The target was the Mu-like prophage protein gp16 from Acetobacteraceae.

Target sequence: MTTTQDRRASPARGAIYAKLHIARKELALPDEAYRDILHRMTGHTSAKYATIPALEKVLAHFRTLGWKPKKGSLSSSDKPHVRLVYAIWKDMAPMLDSGGTREALRAYVQRQTVSAAHPQGVSAPEFLDGMQAQKVIEGLKRWKARLERGLK

Starting binder sequence: MSKKRYNAIKESFKLILKDPSDHEPDDILYAGGYLANYHAGTLNKSEQKEIYAMAQEMVDEAVRENKARRAKQ

This is the structural model for those sequences.
Amino acid sequence: MTTTQDRRASPARGAIYAKLHIARKELALPDEAYRDILHRMTGHTSAKYATIPALEKVLAHFRTLGWKPKKGSLSSSDKPHVRLVYAIWKDMAPMLDSGGTREALRAYVQRQTVSAAHPQGVSAPEFLDGMQAQKVIEGLKRWKARLERGLK
Amino acid sequence: MSKKRYNAIKESFKLILKDPSDHEPDDILYAGGYLANYHAGTLNKSEQKEIYAMAQEMVDEAVRENKARRAKQ
Repeated sequence: MTTTQDRRASPARGAIYAKLHIARKELALPDEAYRDILHRMTGHTSAKYATIPALEKVLAHFRTLGWKPKKGSLSSSDKPHVRLVYAIWKDMAPMLDSGGTREALRAYVQRQTVSAAHPQGVSAPEFLDGMQAQKVIEGLKRWKARLERGLK
Repeated sequence: MSKKRYNAIKESFKLILKDPSDHEPDDILYAGGYLANYHAGTLNKSEQKEIYAMAQEMVDEAVRENKARRAKQ
């Protein structure tokens, strides 16, 4: 029996979705063929209803069909400063009244990155550049330190 | 960045954005971030900034459209 966490949105699930679409494009699979493979291998015509292990088997199948992923490029998909933002937020989560939701993190990131040069800010940690990421990380560390001292 | 290369990368994003039944809003965001990094790995710093800006704009629009579509169901 699969848990609801296997189907919940996550960076790991998002990465698999991106790989599926890269593979179908590089294999030149029409939508019908892609959906047929999904259905036969996962029981679903939509990736969102399939478990992560089932989708990994689909990716493996695409490799047997000749898909050759660019491992060097794909392995760098997770920028270190993005990982650090998520890690700090996760450490803070038990001390936050909200429980540390992804939505709250994104709102913080966006607010911290609004400037004259970027009037809308950055909508998620995934899109931060190095200077923006430094600002967000420093702000989170200061906030974490205040929480650890019992300050508001 | 050349217009041809830029448009090729944009087409990669459209495959995810044109699949309205496959994603929760956060899945679109996470997949878009992965695609941006996938293409950025061989780009210089100026080109990377351009790709991340494009990715954010396209992903944010797709998330808005996904949420609007779900609200009507």

All structures, and all effects of mutations on binding, were computed rather than measured.

The first mutant, A31->L, altered a helix 2 alanine of the binder that lay against target G14. It ranked far worse than the starting design, which remained the baseline. No reliable complex was predicted, probably because the close approach to glycine left no room for leucine.

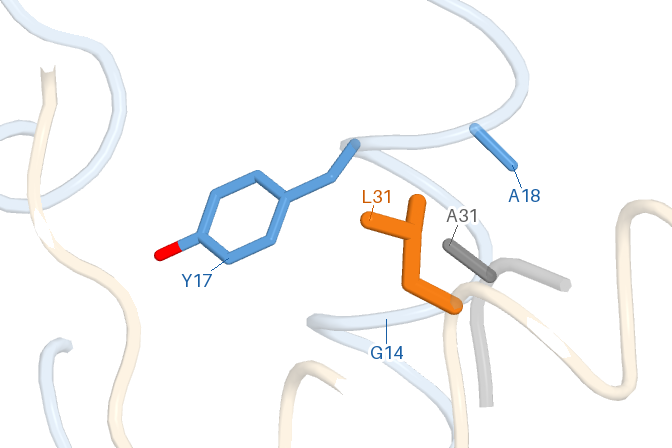
A31->L near target G14, Y17 and A18, with the old side chain gray, the new one orange and target residues blue. In every panel, a dashed line is a polar contact in that particular model; the description keeps to bonds found in a majority of the models.

In binder helix 3, A55->L + Q56->K replaced an alanine without steady target contact and a glutamine that grazed target G121, S123 and F127. Predicted affinity fell sharply. The binder could not be placed with confidence, and the effects of added bulk and added charge could not be separated.

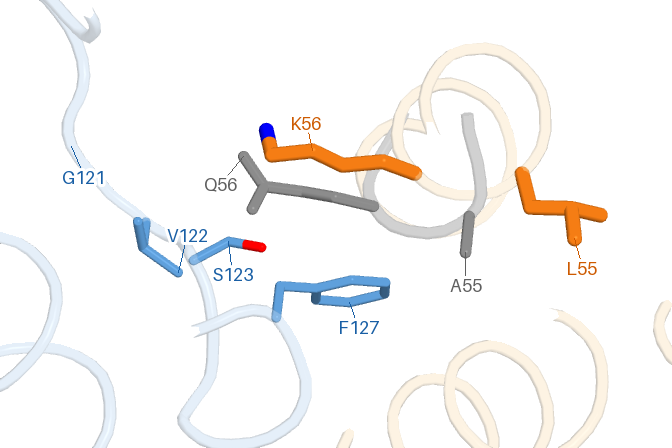
A55->L + Q56->K beside target G121, V122, S123 and F127.

D26->L + Y30->F + A31->Y changed helix 2. Binder D26 had formed a salt bridge with target R106, and A31 had met target G14, while Y30 had touched target A9, S10, P11 and E126 and hydrogen-bonded to R102. The combination was expected to hurt greatly and gave no dependable pose. Lost polar bonds and crowding at position 31 were both plausible causes.

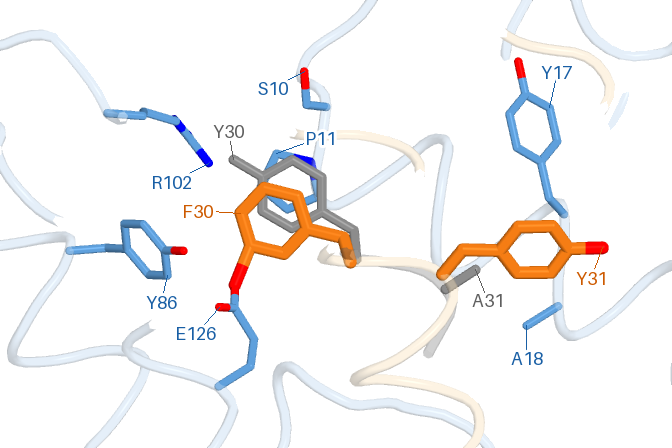
Y30->F and A31->Y among target S10, P11, Y17, A18, R102 and E126.

D26->L alone removed the carboxylate paired with target R106. This mutant ranked far worse, with no convincing binding mode, which suggested that the arginine needed a charged partner that leucine could not supply.

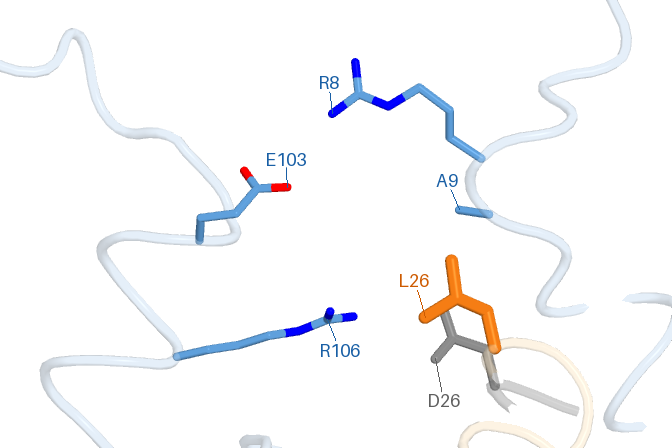
D26->L near target R8, A9, E103 and R106.

L29->I + G41->Q + A55->S exchanged a helix 2 leucine resting on target R106 and A124, along with two residues lacking steady contacts. Predicted affinity rose, and this mutant became the baseline. I29 stayed against target R106, Q41 brushed target G72 and S73, and S55 just reached target F127. Binder Y34 also gained a hydrogen bond to the backbone of target L74. Helix 2 may have seated better, although no single mutation could be credited.

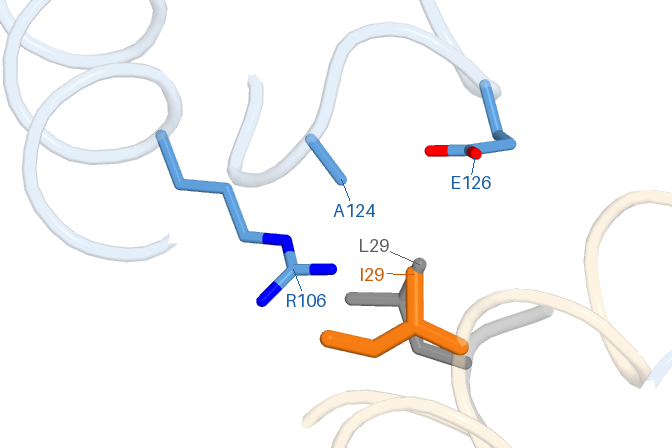
L29->I beside target R106, A124 and E126.

In the loop between binder helices 1 and 2, D22->P replaced an aspartate hydrogen-bonded to target S46. It ranked worse and was set aside. Proline made a backbone hydrogen bond with target K48, which perhaps failed to offset the lost bond or a stiffer loop.

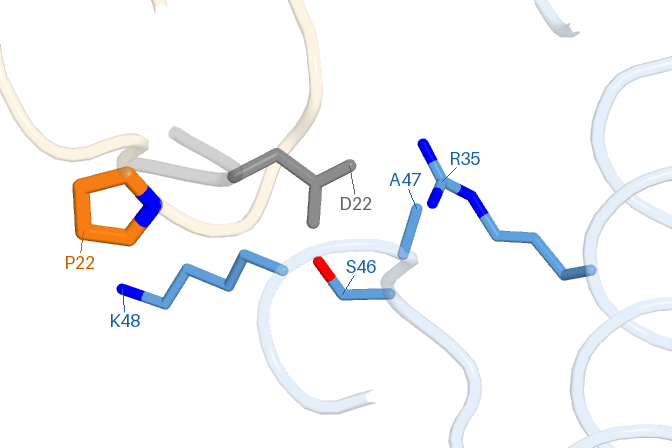
D22->P near target R35, S46, A47 and K48.

E24->D + I29->K shortened a loop residue touching target A9 and put a charge where isoleucine had met target R106. A large fall in predicted affinity followed. D24 held no steady contact, K29 lay against target R106, and binder Y30 lost its hydrogen bond to target R102. Repulsion between lysine and arginine was a likely contributor, though it was not tested alone.

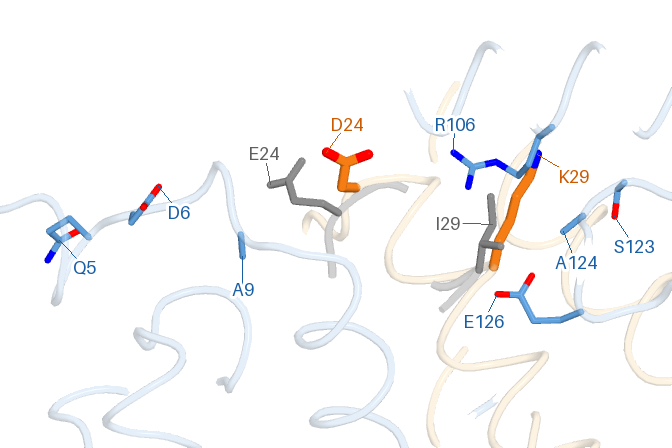
E24->D + I29->K with target D6, A9, R106 and E126.

V63->I enlarged a helix 3 residue that had no lasting contact with the target. The mutation was expected to hurt and was not kept. Isoleucine likewise stayed off the target, and the packing gained elsewhere did not explain the result.

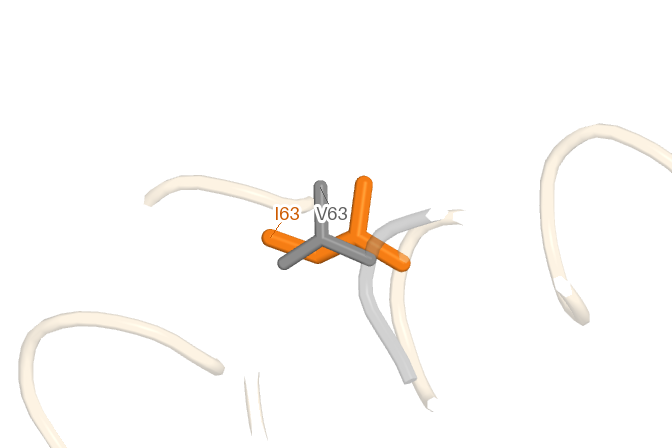
V63->I, with no target residue close enough to be drawn.

Y30->T + N37->Q + Y52->D replaced the tyrosine that lay on target S10 and P11 and bonded to R102, plus two residues resting on target K79. The mutant ranked far worse. T30 touched target G14 and hydrogen-bonded to R102 and E126, but Q37 only skimmed target D78 and K79, and D52 lost contact. The polar bonds apparently could not make up for the packing given up across these sites.

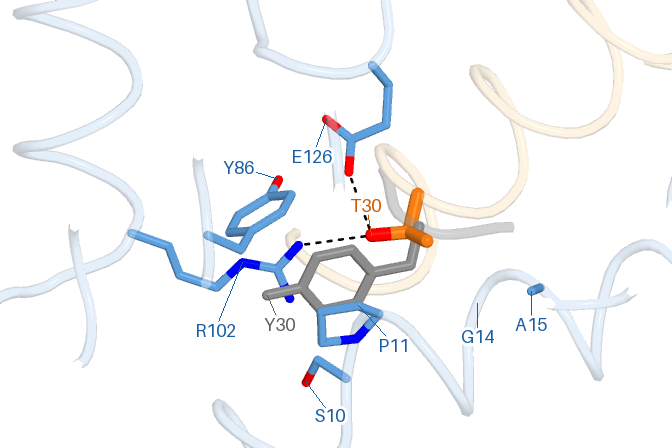
Y30->T among target S10, P11, G14, R102 and E126.

I16->N + Y34->E + Q56->N involved all three binder helices. I16 had touched target A18 and H21; Y34 had nestled among target A15, A18, K19 and L74 to S76; and Q56 had met target F127 and bonded to the G121 backbone. Predicted affinity fell steeply, and no trustworthy complex emerged. Placing polar groups at formerly packed sites was a possible cause.

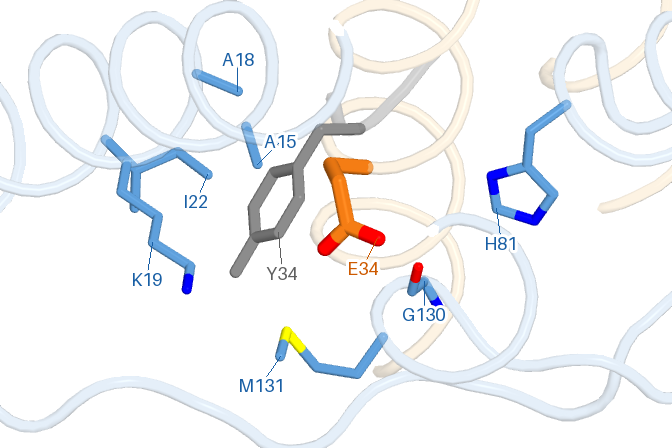
Y34->E near target A15, A18, K19 and I22.

E24->Q neutralized the loop glutamate lying against target A9. It ranked better and entered the baseline. Glutamine kept that contact, reached target D6 and hydrogen-bonded to the R7 backbone, while binder R70 gained a salt bridge with target D6. Removing a negative charge may have eased the approach of that aspartate.

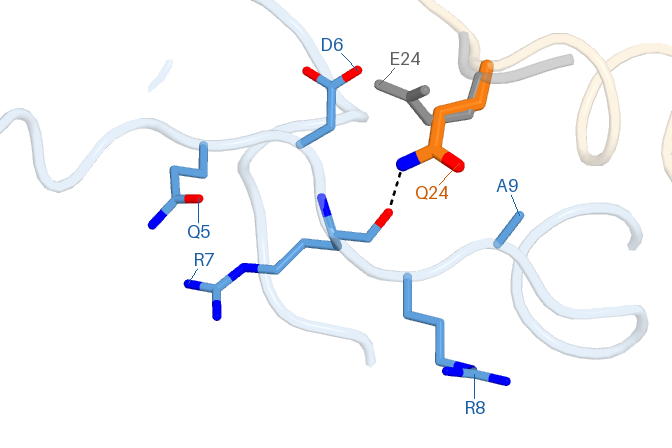
E24->Q alongside target Q5 to A9.

Q24->Y + I29->M + S55->F replaced that glutamine, the isoleucine then touching target R106 and E126, and the serine at the edge of target F127. Together they were expected to hurt severely. The binder's placement became uncertain, possibly because the larger or longer side chains did not fit.

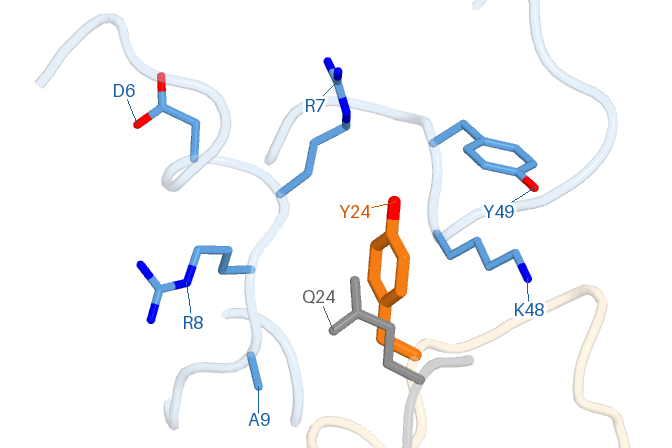
Q24->Y near target D6 to A9, K48 and Y49.

Q56->V altered the helix 3 glutamine lying on target F127. Predicted affinity fell a long way, leaving no reliable pose. Short, branched valine probably lacked the reach and hydrogen-bonding ability that this site favored, and it is also less suited to helices.

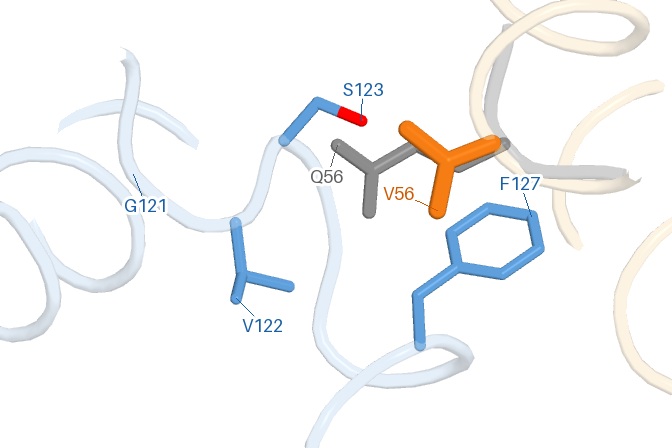
Q56->V laid onto the baseline pose, beside target G121, V122, S123 and F127.

In helix 1, I16->L reshaped a side chain touching target A18 and H21. It was expected to help and was carried forward. Leucine retained only the contact with target H21, but that histidine gained hydrogen bonds with binder S12 and packing from binder L35. The shifted branch point may have let the binder settle more closely around it.

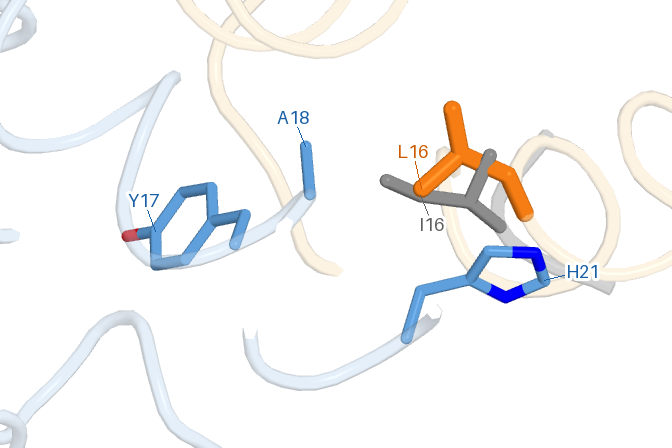
I16->L beside target Y17, A18 and H21.

L15->E + Y34->M + S55->Y changed a leucine on target H21, the tyrosine bonded to the backbone of target L74, and the serine near target F127. The result ranked far worse than the baseline. E15 lost contact, Y55 still only grazed target F127, and M34 lay among target A15, A18, K19 and L74 without the hydrogen bond. The losses at positions 15 and 34 could both have contributed.

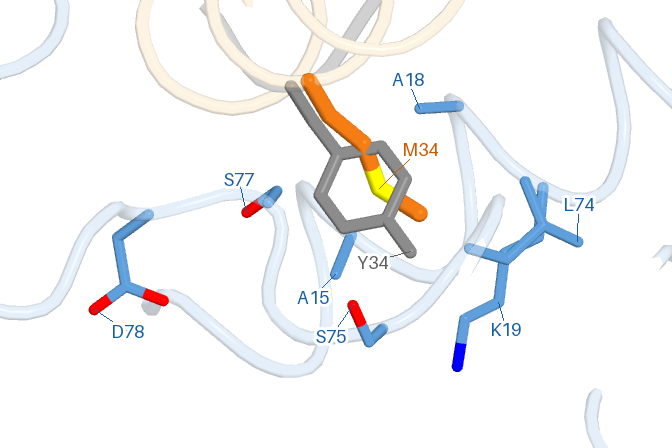
Y34->M among target A15, A18, K19, L74, S77 and D78.

P20->L + Q24->E replaced a proline without steady contact at the end of helix 1, and restored glutamate where glutamine had touched target A9 and bonded to the R7 backbone. Predicted affinity rose, and both mutations were kept. L20 rested on target Y17, while E24 retained only target A9. Binder D19 and D22 gained salt bridges with target R24 and K48, respectively, and binder R70 lost both its bridge to target D6 and its unfavorable proximity to K48. Since glutamine had earlier outranked glutamate, leucine seemed the likelier source of the gain, but it was not tested alone.

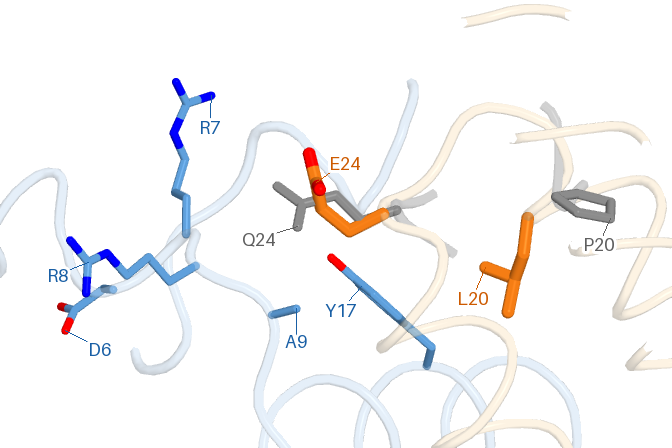
P20->L + Q24->E with target Y17 and D6 to A9.

This mutant was the best overall and ranked far better than the start, from which it differed by I16->L + P20->L + L29->I + G41->Q + A55->S.

Final binder sequence: MSKKRYNAIKESFKLLLKDLSDHEPDDIIYAGGYLANYHAQTLNKSEQKEIYAMSQEMVDEAVRENKARRAKQ

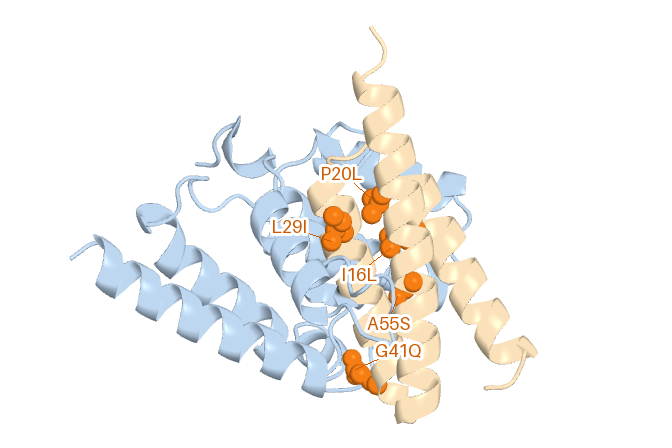
The final complex, with the target pale blue, the binder pale orange and side chains that differ from the start as orange spheres.

Overall, the predictions favored a binder whose helix 2 offered an acid at 26 for target R106, an uncharged branched residue at 29, and a small residue at 31 against target G14. Tyrosines at 30 and 34 combined packing with hydrogen bonds to target R102 and L74, although neither was varied alone. Around this core, the preferred binder had leucines at 16 and 20 for target H21 and Y17, aspartates at 19 and 22 for target R24, R35 and K48, and glutamine at 56 for target G121 and F127. Glutamine was preferred to glutamate at 24 in the only direct comparison. The predictions argued against bulk at 31, loss of the acid at 26, proline at 22, valine at 56 and isoleucine at 63, and, less directly, against a positive charge at 29 or nonaromatic replacements at 30 and 34.